The target is an acyl carrier protein from Spirochaetota.

Target sequence: MSEKNSDTFEKVKEIISQVLRDDLDIKYESHLQEDLGAESIDIMSLLIEFEDQFGKEIPDEDIPKLLTVGNIVQYIDANLKD

Starting nanobody, numbered sequentially along the chain: QVQLQESGGGLVQAGGSLRLSCAASGSISRIIVTGWYRQAPGKQRELLASIDFLGSTEYADSVKDRFTISRDNAKNTVYLQINSLKPEDTAVYYCNSEKLERAHYIKSYWGQGTQVTVSS

In silico complex, binder last:
């Protein structure tokens, strides 16, 4: 069940679609590189967009933790919502 | 914005080794990839090795058995270990970092270079 994360998950999917492609099948468990085809520049662009949308900066040391959609959703819920 | 400072070059005999350093300072967030290049007199600048923010590395075929790129995030420094040096490796070695300034806009930053001279 993902009811706790559904609003965040839907917003994350929208942002990924805008930055990568709008025809992706984005799942909670999707890996940005392996499943969604993101390149390094795409991952950095996504992180910037998440910072802009949620109003807080993501420290560079946290970036390696954010390579799946689920990790991103959990991180946003825990760290970027105030 | 980003300042890159190379060091570690010098005169070395053939078969020797050097470790080049590229120290980054200034506004260094959002650097996507840092690469080492070299340019010999009268030749085009060539990419030797790169390392991205996730730690993924790439190497030119001509050097991949002899050169190793690495990064120390605590020191904001990218290294190039250059082994089994040959006179044809004589060149100015430059580092370059590409930074994402805003969505879809990359800016490239260069150091001033460090001379490597390999004597036979």
């Amino acid at each position: 069940m993902s009811e706790k994360n559904s609003d965040t998950f839907e917003k994350v999917k929208e942002i990924i679609s805008q930055v990568l492609r709008d025809d992706l099948d984005i799942k909670y468990e999707s890996h940005l590189q392996e499943d969604l085809g993101a390149e390094s520049i795409d991952i950095m662009s996504l992180l910037i967009e998440f910072e802009d949308q949620f109003g807080k900066e993501i420290p560079d040391e946290d970036i390696p933790k954010l390579l799946t959609v689920g990790n991103i959703v959990q991180y946003i819920d825990a760290n970027l919502k105030d | 914005q980003v300042q890159l400072q190379e060091s570690g070059g010098g005169l070395v005999q053939a078969g020797g080794s050097l470790r080049l350093s590229c120290a980054a300072s200034g506004s260094i967030s959002r650097i996507i990839v840092t690469g080492w290049y070299r340019q010999a007199p009268g030749k085009q600048r060539e990419l030797l090795a790169s390392i991205d923010f996730l730690g993924s590395t790439e190497y030119a075929d001509s050097v991949k058995d002899r050169f190793t790129i690495s990064r120390d995030n605590a020191k904001n420094t990218v290294y190039l270990q250059i082994n089994s040096l040959k006179p044809e490796d004589t060149a100015v070695y430059y580092c370059n970092s590409e930074k994402l300034e805003r969505a879809h806009y990359i800016k490239s930053y260069w150091g001033q270079g460090t001379q490597v001279t390999v004597s036979s």

Every structure and every effect on binding described here comes from computation, not from experiment.

Round 1 tests R30W/L100F on the starting nanobody, the first working design. In CDR1, R30 lies against target M44 and I48 and forms a salt bridge with target E51. In CDR3, L100 rests on target M44, S45 and I48. Think of R30W/L100F as a predicted downgrade to binding. The variant has no reliable placement. Tryptophan cannot replace the positive charge, and either ring may crowd the target's helix.

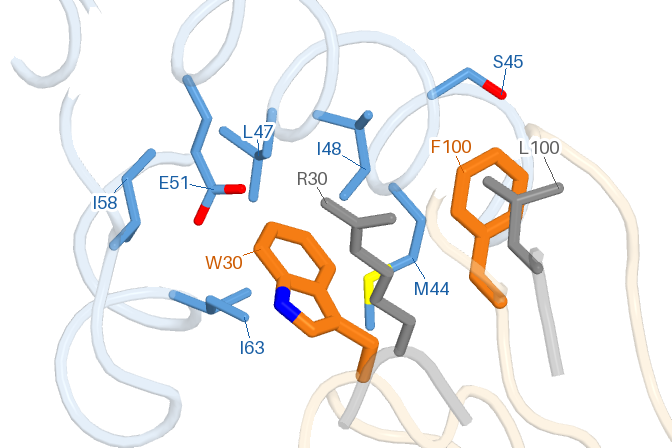
R30W/L100F near target M44, I48 and E51, with old side chains gray, new ones orange and target residues blue. Throughout, dashed lines are the polar contacts of just the one model drawn; the description keeps to bonds found in a majority of the models.

Round 2 tries I32F/L54V. I32 in CDR1 covers target S40, I41 and M44, while L54 in CDR2 only grazes target Q33, I43, I63 and L67. Swapped into the working design, the pair is predicted to impair binding. The pose is uncertain, so neither the larger ring nor the shorter valine can be singled out.

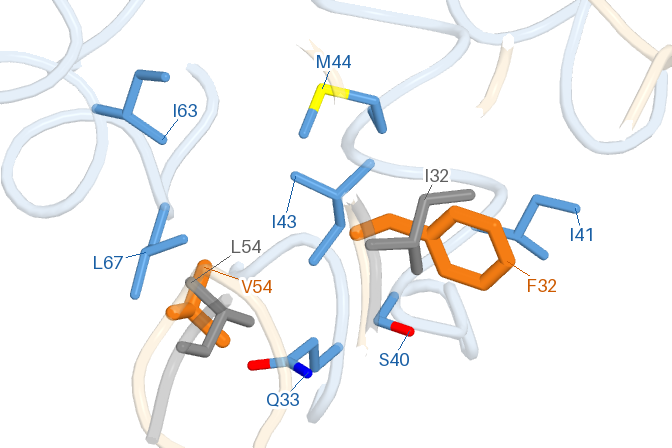
I32F/L54V near target S40, I41, I43 and M44.

Round 3 makes L54N/H104S, replacing that lightly engaged leucine and a CDR3 histidine with no stable target contact. Carrying these mutations, the binder is impaired in modelled binding. No dependable pose emerges. Asparagine may be too polar for the mostly hydrophobic patch beside position 54.

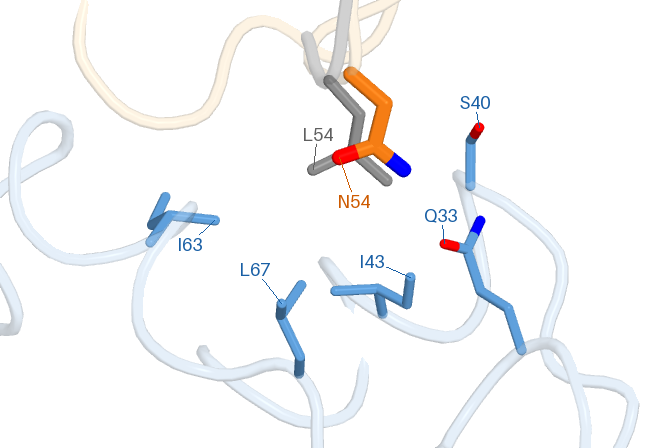
L54N near target Q33, I43, I63 and L67.

Round 4 brings R30S/D52Y. R30 pairs with target E51, and the binder's D52, in CDR2, hydrogen-bonds to target S40. Where these mutations are made, predicted affinity slips. The model cannot place the variant with confidence. Serine is probably too short to reach the arginine's partners, and tyrosine puts a bulky ring where a small hydrogen-bond acceptor sat.

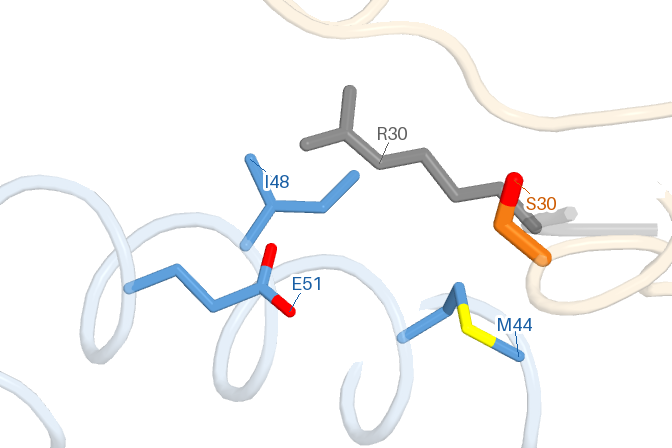
R30S near target M44, I48 and E51.

Round 5 tests F53H/L100I. F53 in CDR2 nestles among target S40, I43, M44 and I63, and L100 sits across M44 from it. With F53H/L100I, the binder is predicted to bind less tightly. Its position is unresolved. Histidine brings polarity to a greasy site, and isoleucine branches nearer the backbone than leucine, so either could spoil the fit.

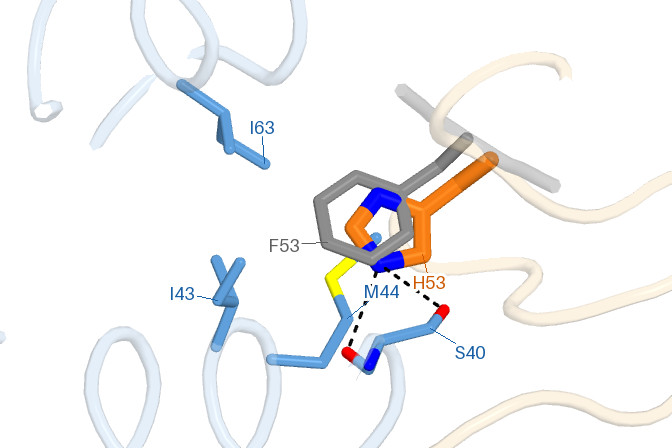
F53H near target S40, I43, M44 and I63.

Round 6 tries R30V/F53L, replacing the arginine that reaches target E51 and the ring beside target I43 and I63. Think of this pair as a large predicted downgrade. No trustworthy pose is found. Both side chains shrink, plausibly uncovering target M44 from two sides while also giving up the salt bridge.

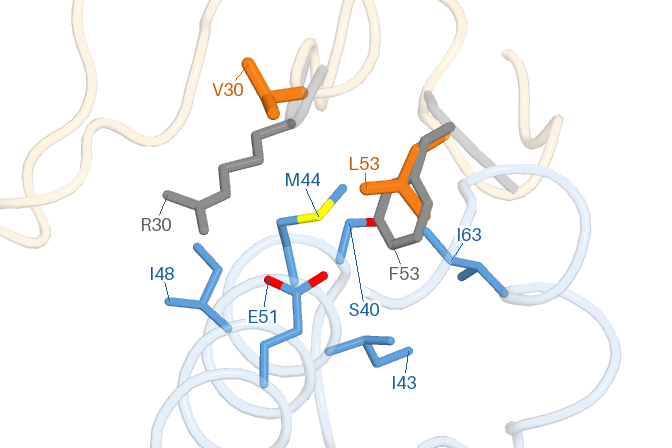
R30V/F53L laid onto the earlier design's pose, near target I43, M44, I48, E51 and I63.

Round 7 makes D52F/L100N, altering the binder's hydrogen-bond partner for target S40 and its leucine on target M44, S45 and I48. In the working design, the change weakens computed binding. The pose is again doubtful. A nonpolar ring at a polar contact and an amide at a hydrophobic one both look like mismatches.

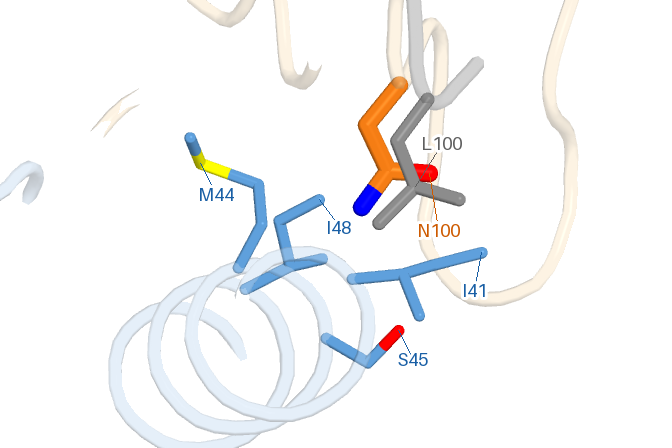
L100N near target M44, S45 and I48.

Round 8 combines R30H/I32F. R30 spans target M44, I48 and E51, and I32 touches target S40, I41 and M44. Carrying both mutations, the binder is improved in predicted binding and becomes the working design. H30 still lies on M44 and I48 and now hydrogen-bonds to E51, while F32 covers I41 and M44. Binder H104 also settles against target S45 with a hydrogen bond. Histidine seems able to fill both of the arginine's roles. I32F was also in the round 2 loss, so its partner mutation evidently matters.

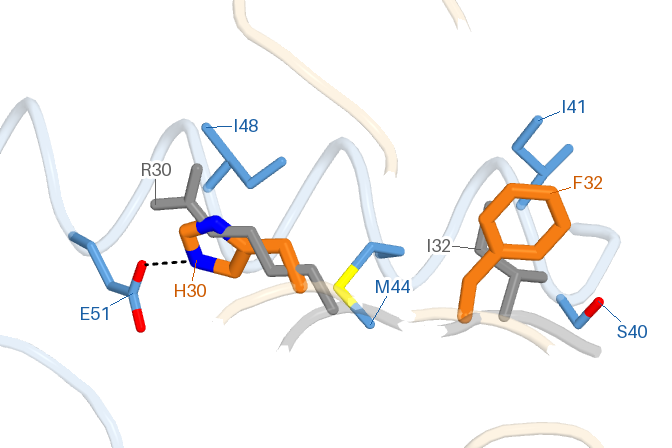
R30H/I32F near target I41, M44, I48 and E51.

Round 9 tests L54M/H104Q. L54 now leans on target S40, and H104 holds target S45. Where these mutations are made, the expected affinity slips. M54 shifts to target I43 and L67, and Q104 barely brushes S45. Either the shift or the lost hydrogen bond could be responsible.

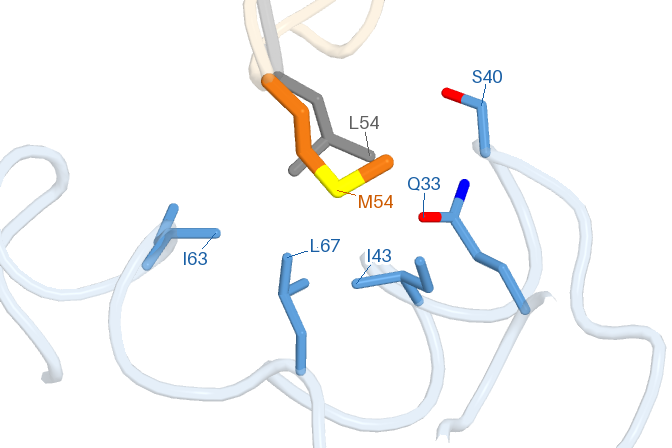
L54M near target S40, I43 and L67.

Round 10 tries F53M/L54R, changing the CDR2 neighbours that meet at target S40, with F53 also touching target I43, M44 and I63. With this pair, the binder appears in the model to bind less tightly. M53 keeps the ring's partners, and R54 lies on I43 and hydrogen-bonds to target Q33, but binder H104 lets go of target S45. Flexible chains may fill this patch less well even when they reach the same residues.

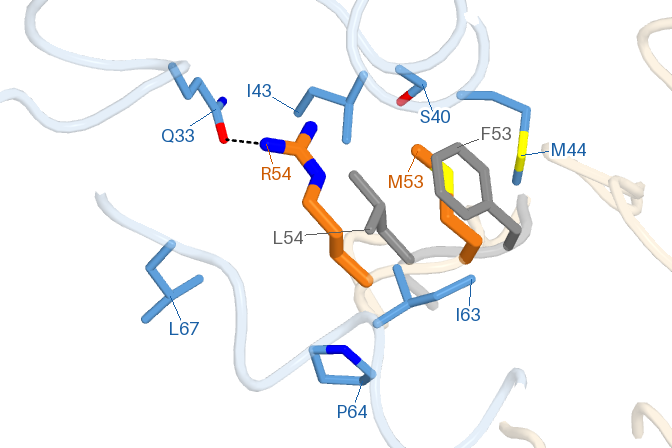
F53M/L54R near target Q33, S40, I43, M44 and I63.

Round 11 makes L54R/I106F. L54 touches target S40, and I106 in CDR3 rests on target I41. Think of L54R/I106F as a steep downgrade to predicted binding. The variant cannot be placed reliably. The drop is greater than with L54R in round 10, hinting that a ring at 106 fits poorly, though the two variants also differ at 53.

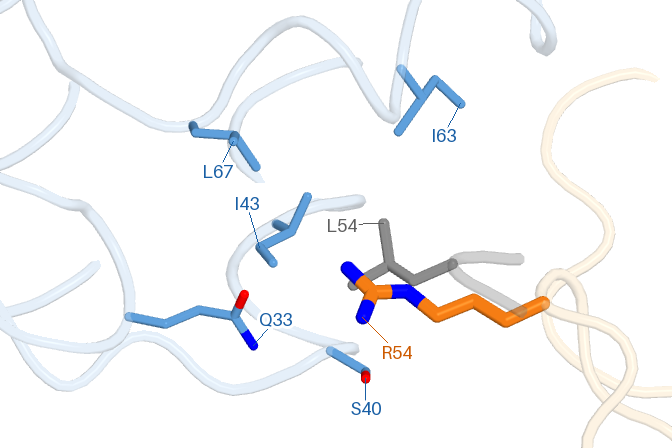
L54R near target Q33, S40, I43 and L67.

Round 12 brings H30K/H104N, replacing the histidines hydrogen-bonded to target E51 and S45. Swapped into the working design, the pair leaves predicted binding about the same and is not kept. K30 stays on target M44 and I48 and forms a salt bridge with E51. N104 has no lasting contact, while binder S29 gains a hydrogen bond to target D60. Gains may offset the loss, or the S45 bond may matter little.

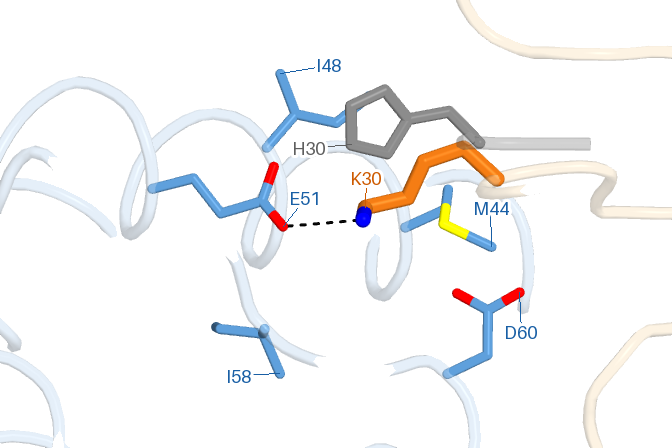
H30K near target M44, I48, E51 and D60.

Round 13 tests S29R/H104Q. S29 in CDR1 just skims target E57, a loop residue, and H104 bonds to target S45. Carrying these mutations, the binder is essentially unchanged in computed binding, and the working design stands. R29 forms salt bridges with target E51 and E57, while Q104 disengages. These may cancel, though exposed salt bridges often add little. Since H104Q is tolerated here, L54M becomes a likelier suspect for round 9.

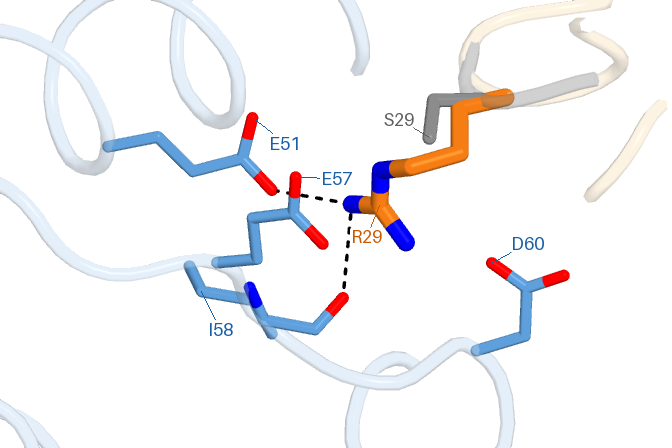
S29R near target E51 and E57.

Round 14 tries I106M/K107E in CDR3. I106 sits on target I41, and K107 has no consistent partner. Where these mutations are made, predicted affinity climbs, and both enter the working design. M106 only brushes I41, E107 stays unengaged, and binder H104 loses its packing against target S45. The contacts do not explain the gain.

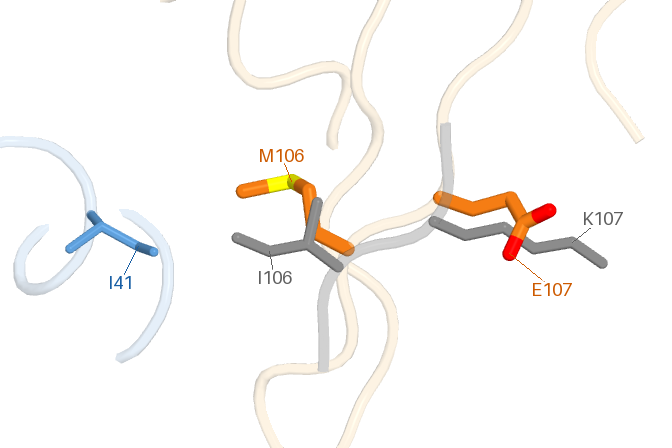
I106M/K107E with target I41.

Round 15 makes H30P/F32Y. H30 contacts target M44 and I48 and hydrogen-bonds to E51, while F32 now covers target S40, I41 and M44. With this pair, the binder is expected to bind less tightly. Y32 keeps those contacts and adds a hydrogen bond to S40, and binder F53 reaches target L47. P30 touches M44 and target I63 but abandons I48 and E51. That loss is a plausible cause, since proline has no hydrogen-bond donor and also constrains the loop.

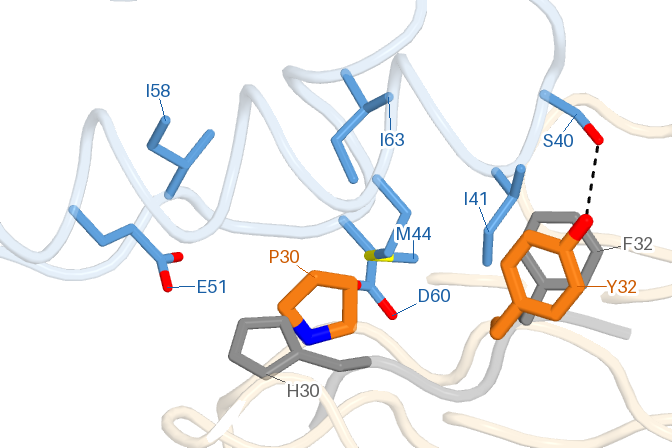
H30P/F32Y near target S40, I41, M44, E51 and I63.

Round 16 tests F32V/E101T. F32 lies over target S40, I41 and M44, and E101 in CDR3 makes no steady contact. Think of F32V/E101T as a predicted upgrade, and it becomes the working design. V32 keeps S40 and M44, and T101 lightly touches target I48. Binder D52 regains its hydrogen bond to S40, binder R102 forms a salt bridge with target E57, and H104 settles back on target S45. Removing a negative charge near an acidic surface may help, as may the smaller side chain at 32, but neither is tested alone.

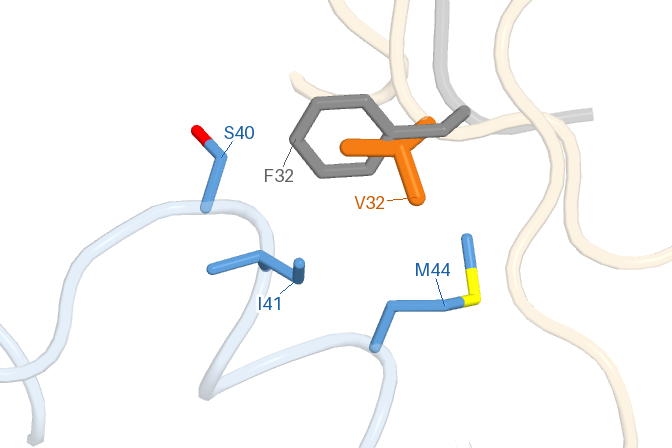
F32V near target S40, I41 and M44.

This is the best design overall. It carries R30H/I32V/E101T/I106M/K107E and is predicted to bind far better than the start, with moderate confidence in the modelled interface.

Final sequence: QVQLQESGGGLVQAGGSLRLSCAASGSISHIVVTGWYRQAPGKQRELLASIDFLGSTEYADSVKDRFTISRDNAKNTVYLQINSLKPEDTAVYYCNSEKLTRAHYMESYWGQGTQVTVSS

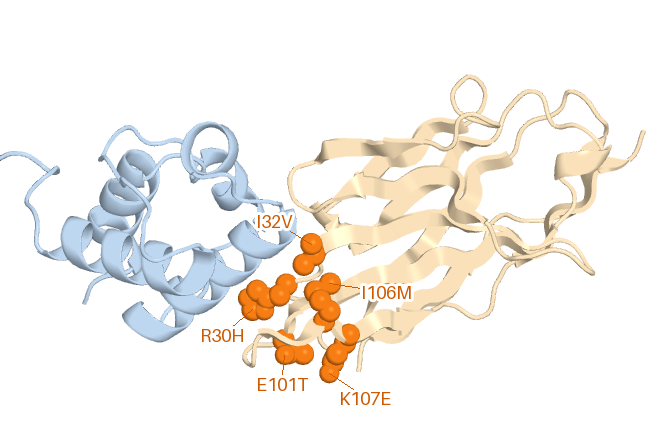
The final complex, with the target pale blue, the binder pale orange and side chains that differ from the start as orange spheres.

The predictions favor a binder that covers the target's helical face around M44 with hydrophobic side chains and meets its acidic edge with donors or positive charge. Binder position 30 does best with a residue that lies on M44 and I48 while bonding to E51, as histidine, lysine and arginine do. F53 covers target I43, M44 and I63, and L100 covers target M44, S45 and I48. Position 32 accepts valine or phenylalanine, depending on context, and methionine at 106 serves against target I41.

Among polar contacts, the favored design keeps its own D52 on target S40 and sets R102 against target E51, D52 and E57, with uncharged T101 next door. Position 104 is more forgiving.

The predictions argue against tryptophan, serine, valine or proline at 30, aromatic rings at 52 or 106, and replacing F53, L100 or even the lightly engaged L54. All these mutations were tested in pairs, so each warning rests on shared evidence.